User: The target is zebrafish leucine-rich repeat-containing protein 39: MTGVTVCCGTVNSIKALWETRIKKTKDDLKKEKEQKDRRAVGRLTGAWEDRIILAKLKEKIVTEEGRVILRIEKEEWKTLPPALVQLSQIQEWQLHRIGLQRIPRFISSFQSLIVLDLSRNSVTEIPKEIGKLTRLRELLLSYNRVSYVPEELGCCENLEKLELAMNRDLDELPTQLSNLKKLSHLDLSMNQFTTIPDCVVNLPSLEWLDMGSNILETLPDNIHRMEKLHTLWLPRNELEYLPDNISRMKSLDTLVLSKNKLRDIPPLMEGMSNLRFVNFRDNPLTYDVTLPDLNEDVEEEENDREMFGREFMNFYIQEARKRGSQNFTSVLNVMLEGVSETA

The starting binder is a nanobody: EVQVVESGGGLVQPGGSLRLSCAASGSIFSRYSYAMAWYRQAPGNQHERVAIITSGGSTNYPDSVKGRFTISRDNAKNTGYLQMNSLKSEDTAVYYCAARYWGEGYRPEYDYWGQGTQVTVSS

Backbone model:
């Protein structure tokens, strides 16, 4: 013997190579068999199930005012079957309380879709295929479990209404959302937003915004870029101050700020001539102010005066000026403390 | 039982650092998404939120601490941390951890607060 045992390592390496090869071959054959079996069962069962399911889906189609609507309510459909693609002419999905867990990727086949209303389901994800729906005008996903909005939503160039209220883990939006040039209505209430995202401030057509019941502490200094905004709902946040630039929101008609932590009201808001309804209830305002009687005959309207709030707001601002000069306690000191934090 | 417990406070020199911990315990923190926040209260002042981290990991800080304080969380342990660097005498306060989750009520009515931990910055 020459003593050249191609050492145990060499022989074992060849054996290990063959054993790996055999295992790979077995795994490949098993995978092929499983795929073949799945195709065969799927073909027979799927064709029968497709006809049955399609017939059930056709019973859910209604026509109202010239629109073809798929309407399903309070019936369990955790997923939507691929056979639905055969009904791609549908213009509205109205699928409420069906336990839907995901928007199917085949949604892109529904090129006629104008309204996608999936409110009160269990949807966790908006697929990127949503961006193929260029005719979509309304996307309603309130009361779901969406935690992420894909940048491709910015491709829905005709979107006018987006509702994402009560998606408890939602805390940010993609920058591409500002590409939605027609978006006029945005509901982001009951989520985890800590600020108004820049992409929202930069929406050129936004008229109505609800961010109530979030965890906002401040509003952006550039909030006045929302030039068309007429309704702003911000109740139940943690706002301590309003930026002075809020007074430059010339279209603002309705402003709800109830249940925040506001200490004062910016004096320049006195000049907001379009502001008809403002609500400061349940804020720790520095001064305690009671509206004077305007007319004994209309005293029962005091709740309406508080509800409409402009008279209260203006009276508060005037009283704060008076009391600030008398007590040497001033709104300016509070504002200087806020400015020092920004410096 | 549901608890939120702070630790890591103490006395530190100006320019020093401290790391606060917040341990949240209870079945709700395993079942629900929640945000963790740190608040502080100095004598004579209102509560100030100094950091928040959402369930998705988004963070927010006021300008008074931005760049000096960093919030983080370990979801496996339901523990949050506040790293406080470059401490100033103005940072002297009782620091409170809060965990906020949204049940059926849509509101942070389900906030859980710790007892607070004292942080003192003095020479």
């Amino acid at each position: 013997m020459t003593g050249v045992t191609v050492c145990c390592g060499t022989v074992n390496s060849i054996k290990a190579l063959w054993e790996t090869r055999i295992k790979k071959t077995k795994d490949d054959l098993k995978k092929e068999k499983e795929q073949k079996d799945r195709r065969a069962v799927g073909r027979l069962t799927g064709a029968w199930e497709d006809r049955i399911i399609l017939a059930k889906l056709k019973e859910k189609i209604v026509t109202e005012e010239g629109r073809v609507i798929l309407r399903i309510e309070k019936e369990e459909w955790k997923t939507l079957p691929p056979a639905l693609v055969q009904l791609s002419q549908i213009q509205e999905w109205q699928l409420h309380r069906i336990g839907l867990q995901r928007i199917p990727r085949f949604i892109s086949s529904f090129q006629s879709l104008i309204v996608l209303d999936l409110s009160r389901n269990s949807v966790t994800e908006i697929p990127k295929e949503i961006g193929k729906l260029t005719r979509l005008r309304e996307l309603l996903l309130s009361y779901n479990r969406v935690s992420y909005v894909p940048e491709e939503l910015g491709c829905c160039e005709n979107l006018e209404k987006l509702e994402l209220a009560m998606n408890r883990d939602l805390d940010e939006l993609p920058t591409q959302l500002s590409n939605l040039k027609k978006l006029s209505h945005l509901d982001l209430s009951m989520n985890q937003f800590t600020t108004i995202p820049d992409c929202v401030v930069n929406l050129p057509s936004l008229e109505w915004l609800d961010m109530g019941s979030n965890i906002l502490e401040t509003l952006p200094d550039n909030i006045h870029r929302m030039e068309k905004l007429h309704t702003l709902w911000l109740p139940r946040n943690e706002l301590e101050y309003l930026p002075d630039n809020i007074s430059r929101m010339k279209s603002l008609d309705t402003l709800v700020l109830s249940k925040n932590k506001l200490r004062d009201i910016p004096p320049l808001m006195e000049g907001m001539s379009n502001l008809r309804f403002v609500n400061f209830r349940d804020n720790p305002l520095t001064y305690d102010v009671t509206l004077p009687d305007l007319n004994e005959d209309v005293e029962e309207e005091e709740n309406d005066r508080e509800m409409f709030g402009r008279e209260f707001m203006n009276f508060y601002i005037q009283e704060a000026r008076k009391r600030g000069s008398q007590n040497f306690t001033s709104v300016l000191n509070v504002m200087l403390e806020g400015v020092s934090e920004t410096a | 039982e549901v608890q939120v417990v702070e630790s890591g406070g103490g006395l530190v020199q100006p320019g020093g650092s401290l790391r606060l911990s917040c341990a949240a315990s209870g079945s709700i923190f395993s079942r629900y998404s929640y945000a963790m926040a740190w608040y502080r209260q100095a004598p004579g002042n209102q509560h100030e939120r100094v950091a928040i981290i959402t369930s998705g990991g988004s963070t927010n800080y006021p300008d008074s601490v931005k760049g000096r304080f960093t919030i983080s969380r370990d979801n496996a342990k339901n523990t949050g941390y506040l790293q406080m660097n470059s401490l100033k005498s103005e940072d002297t306060a009782v620091y409170y951890c809060a965990a906020r989750y949204w049940g059926e009520g849509y509101r942070p009515e389900y906030d859980y607060w710790g007892q607070g931990t004292q942080v003192t910055v003095s020479s």

Where does it sit?

Reply: On loops rich in acidic residues. With each chain numbered sequentially, binder Ser33, Thr54, Ser55 and Ser58 hydrogen-bond to a patch formed by target Asp169, Asp171 and Gln192. Binder Arg49 pairs with target Glu217 and Glu238, while binder Trp102 lies against target Arg168, Gln192 and Ile215. All structures and outcomes here are predictions, untested by experiment.

User: Is the first trial, S27F+I28T+A35T, a gain or a loss for binding?

Reply: A large predicted loss. No reliable binding arrangement emerges. Of these CDR1 residues, only Ala35 originally grazes the target, at Gln192 and Ile215, so a branched threonine may crowd that spot.

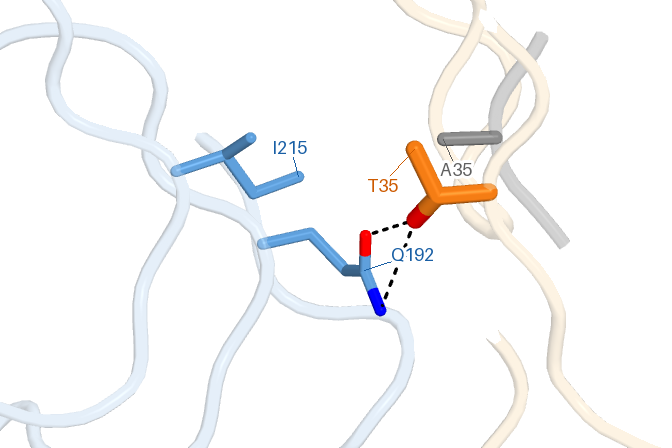
A35T beside target Gln192 and Ile215, with the old side chain gray, the new one orange and target residues blue. Each close-up shows one of several predicted models, with close polar atoms joined by dashes; the text goes by what most predictions agree on, which may be fewer bonds.

User: Claim: S27F+I28T+A98V and the starting design bind about equally. True or false?

Reply: Probably false; the prediction leans toward weaker binding, so the start remains the current lead. None of these positions holds a target contact before or after, leaving the result unexplained.

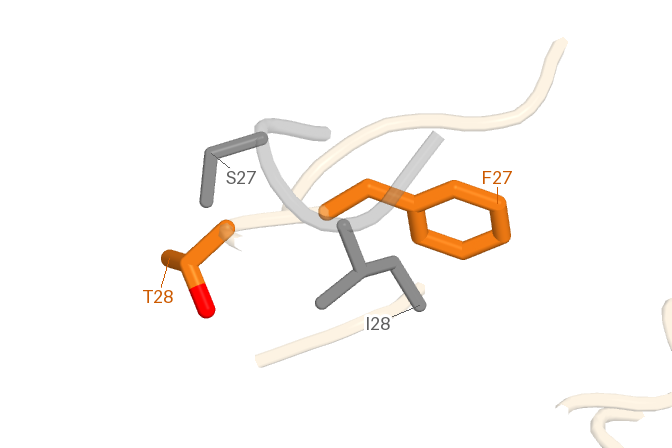
S27F and I28T, with no target residue near enough to draw.

User: Describe the binding consequence of S27F+I28T+I52V.

Reply: Improvement, as predicted, and this becomes the current lead. In CDR2, Ile52 rests against target Thr194 and Ile215, whereas the smaller valine keeps only Thr194. Binder Phe27 and Thr28 make no lasting contact. Nothing here clearly explains the gain or singles out one change.

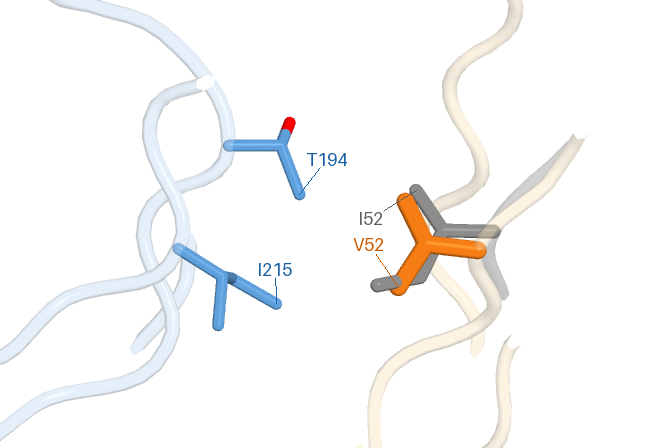
I52V beside target Thr194 and Ile215.

User: Is V52I+A99T a gain or a loss against the current lead?

Reply: A predicted loss. Binder Ile52 regains target Ile215, while position 99 in CDR3 stays off the interface. The restored contact does not ensure a better design, and either change could be responsible.

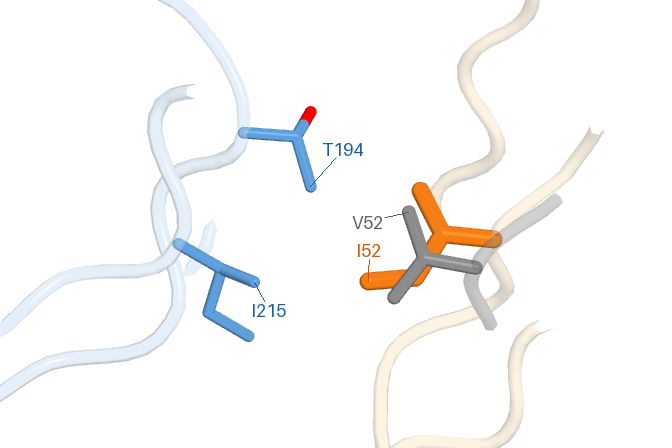
V52I beside target Thr194 and Ile215.

User: Claim: V52I+S58T binds about as well as the current lead. True or false?

Reply: False; it is predicted to bind worse. Binder Thr58 retains serine's hydroxyl and hydrogen bond to target Asp171, while Ile52 trades target Thr194 for Ile215. The nanobody shifts: its Ser33 bonds to target Arg145 and its Tyr110 meets target Ile215, but its Gln46 releases target Arg263. The added bulk may disturb the fit.

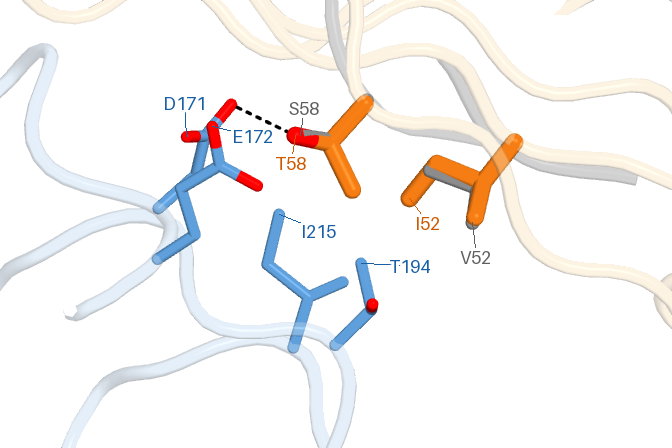
S58T and V52I with target Asp171, Glu172, Thr194 and Ile215.

User: What does V52I+Y101P do to binding?

Reply: Decline, and a steep one in the model, which cannot place the binder with confidence. Tyr101 in CDR3 hydrogen-bonds to target Arg168 in the current lead. Proline removes that side chain and restricts the backbone, so it may distort the loop carrying binder Trp102.

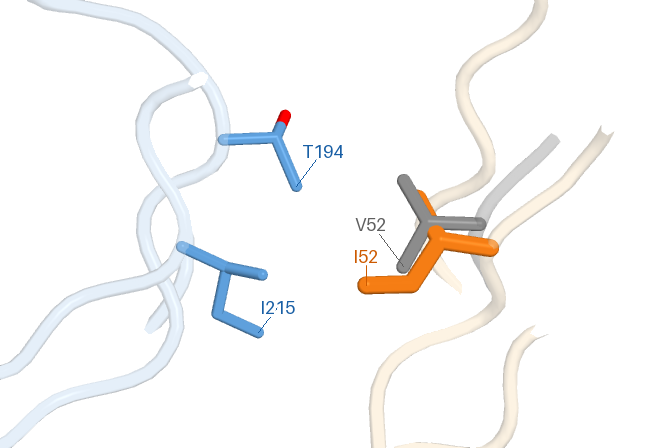
V52I near target Thr194 and Ile215.

User: Does V52I+Y106F make a gain or a loss?

Reply: A loss, by prediction. Tyr106 in CDR3 brushes target Arg236, while phenylalanine, lacking the hydroxyl, has no stable partner. Binder Ile52 again swaps target Thr194 for Ile215. A new salt bridge from binder Glu104 to target Arg168 apparently does not compensate.

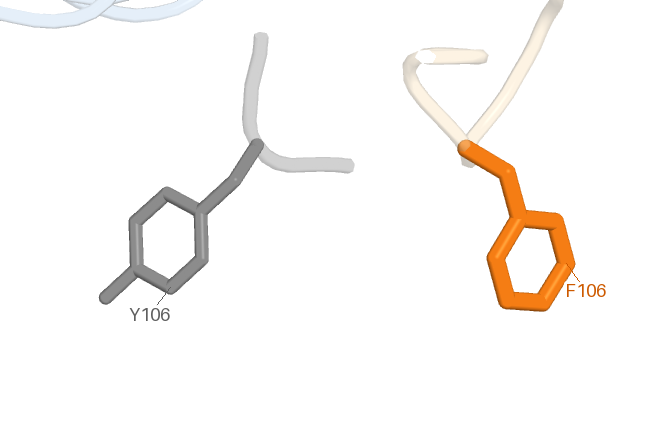
Y106F, with the old binder overlaid on the new pose and no target residue close enough to show.

User: True or false: V52I+P108S and the current lead bind about equally?

Reply: False; computed binding is weaker. Neither residue at binder position 108 engages the target, though proline might help hold CDR3 in shape. Binder Ile52 also moves from target Thr194 to Ile215, so the two effects cannot be separated.

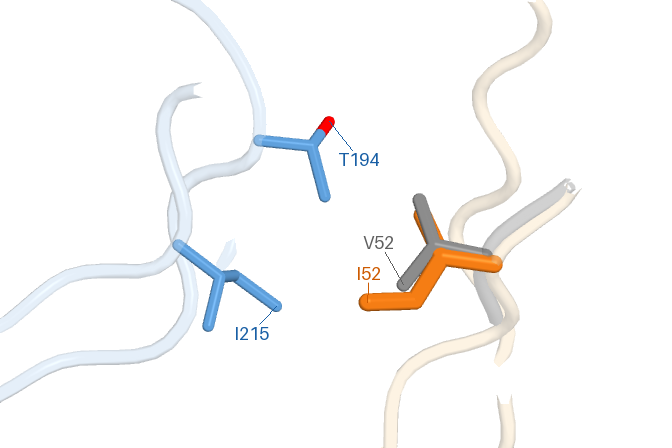
V52I by target Thr194 and Ile215, with the old binder overlaid on the new pose.

User: Give a verdict on the effect of R31S+G56K+P62K.

Reply: Improvement, predicted to be large, and all three changes enter the current lead. In CDR2, Gly56 only skims target Asp171. Lysine forms a salt bridge with it, lies along target Asp169 and hydrogen-bonds to the backbone of target Ser147. Framework Pro62 hardly reaches target Glu217, whereas lysine pairs with both Glu217 and Glu240, although binder Arg49 loses its bridge to Glu217. Binder position 31 has no partner either way. Long, positive side chains reaching two acidic patches are the likely explanation.

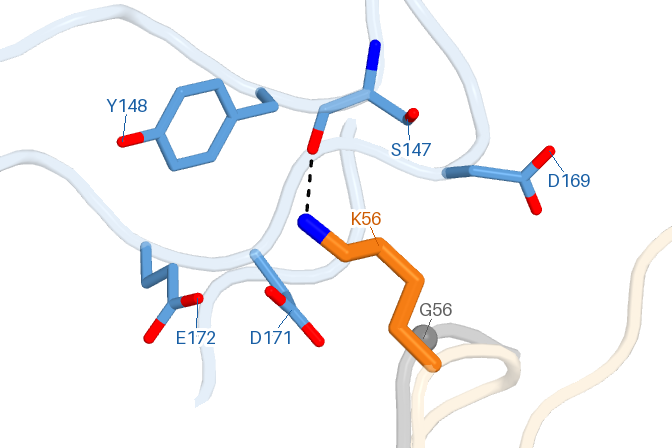
G56K among target Ser147, Tyr148, Asp169, Asp171 and Glu172.

User: Is V52I alone a gain or a loss?

Reply: Seemingly neither; a predicted wash, so valine stays. Isoleucine exchanges target Thr194 for Ile215, and binder Arg49 recovers its bridge to target Glu217. In this background, either hydrophobic side chain seems to serve.

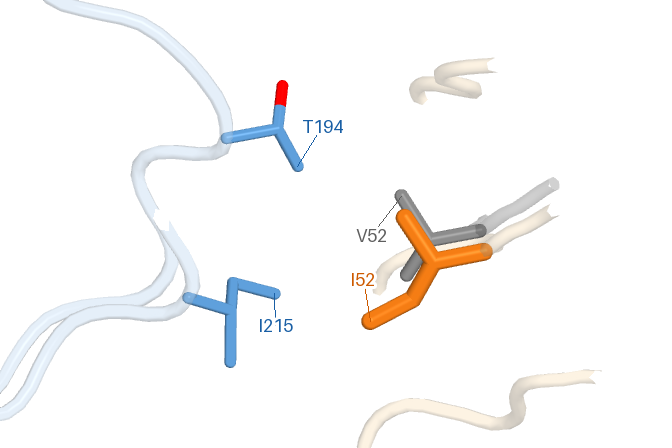
V52I next to target Thr194 and Ile215.

User: Claim: T54N+S55N+Y106L matches the current lead in binding. True or false?

Reply: False; it is predicted to bind far worse, with no dependable placement. In the current lead, binder Thr54 hydrogen-bonds to target Asp171, binder Ser55 to target Asp169 and Gln192, and binder Tyr106 leans on target Tyr143 and Met166. Longer amides may not fit a network built on short hydroxyls, though the leucine could contribute too.

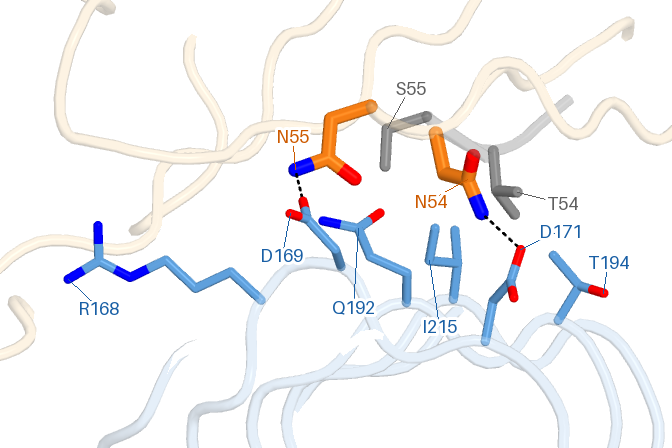
T54N and S55N with target Arg168, Asp169, Asp171 and Gln192.

User: Sum up S31R+V52I+K62P.

Reply: Decline, according to the prediction. Binder Pro62 gives up the salt bridges to target Glu217 and Glu240. Binder Arg31 makes no stable contact, and Ile52 touches target Ile215 as well as Thr194. Since V52I alone is neutral, losing the lysine is the likeliest cause.

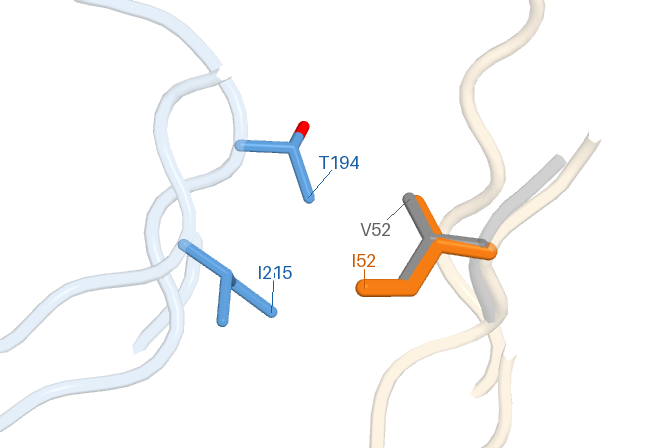
V52I at target Thr194 and Ile215, with the old binder superimposed on the new pose.

User: Would V52I+Y106G be a gain or a loss?

Reply: Neither, in the model, and the current lead stands. Binder Ile52 favors target Ile215 again. Removing the ring at binder position 106 replaces packing against target Tyr143 and Met166 with glancing contacts to Met166, Arg168 and Met190. The ring appears dispensable here, although new contacts from binder Glu48 to the target's C-terminus could mask a cost.

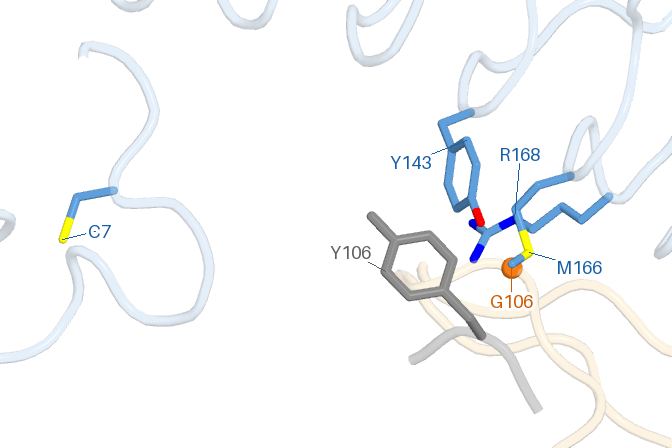
Y106G with target Cys7, Tyr143, Met166 and Arg168.

User: Claim: Y32G+V52I+S58N and the current lead bind about equally. True or false?

Reply: False; it is predicted to bind slightly better and becomes the current lead. Binder Asn58 keeps serine's hydrogen bond to target Asp171 and adds packing there. Binder Ile52 takes target Ile215 in place of Thr194, and position 32 stays out of contact. Binder Trp102 gains a hydrogen bond to the backbone of target Asn191, while binder Ser33 and Gln46 each lose one. The closer fit at Asp171 may help, but no change is isolated.

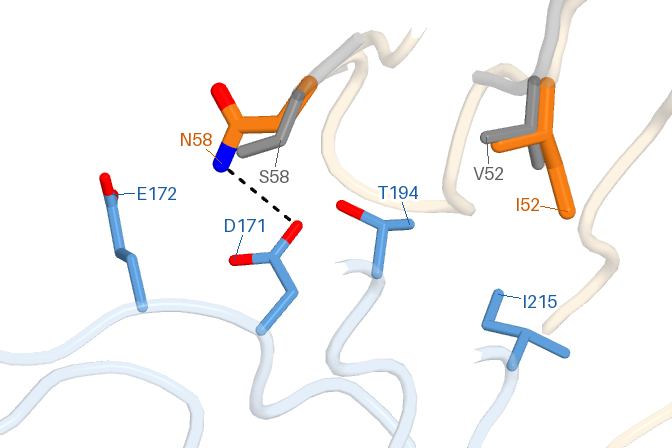
S58N and V52I with target Asp171, Glu172, Thr194 and Ile215.

User: What is the binding consequence of K56Q+N58Q?

Reply: None, or nearly none, is predicted, so neither change is kept. Binder Gln56 loses lysine's salt bridges to target Asp171 and Glu172 but still hydrogen-bonds to Ser147 and lies against Asp169 and Asp171. Binder Gln58 moves its hydrogen bond from target Asp171 to Glu172. Reach and hydrogen bonding may therefore substitute for charge at this patch.

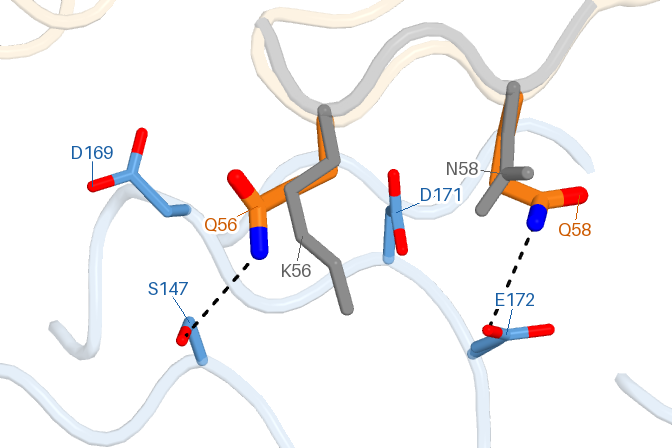
K56Q and N58Q with target Ser147, Asp169, Asp171 and Glu172.

User: Which design is best overall?

Reply: The one carrying S27F+I28T+R31S+Y32G+G56K+S58N+P62K, with isoleucine restored at position 52. Its interface is confidently modelled, and its predicted binding is far better than the start's.

Its sequence is: EVQVVESGGGLVQPGGSLRLSCAASGFTFSSGSYAMAWYRQAPGNQHERVAIITSKGNTNYKDSVKGRFTISRDNAKNTGYLQMNSLKSEDTAVYYCAARYWGEGYRPEYDYWGQGTQVTVSS

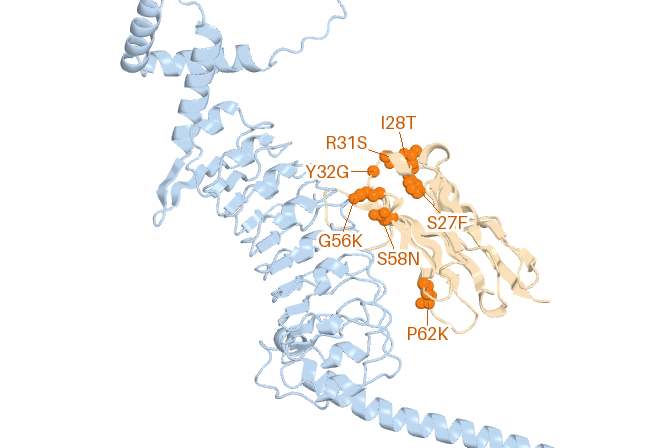
The final complex, with the target pale blue, the binder pale orange and side chains that differ from the start as orange spheres.

User: What does this target want from a binder?

Reply: The predictions favor hydrogen-bond donors and well-placed positive charges facing its acidic loops. On the binder, that means short hydroxyl side chains at 54 and 55 for target Asp169, Asp171 and Gln192, and lysine at 62 for target Glu217 and Glu240. Binder position 56 suits a long polar side chain: lysine with asparagine at 58, or glutamine at both.

Binder Tyr39 and Arg49 hold target Glu238, and binder Trp102 covers target Arg168, Gln192 and Ile215, though no trial varies those three. Binder position 52 accepts valine or isoleucine once the lysines are present, and 106 appears not to need a ring.

The predictions argue against returning binder position 62 to proline, and suggest avoiding threonine at 35, proline at 101 and asparagines at 54 and 55. Each of these warnings comes from changes made in combination.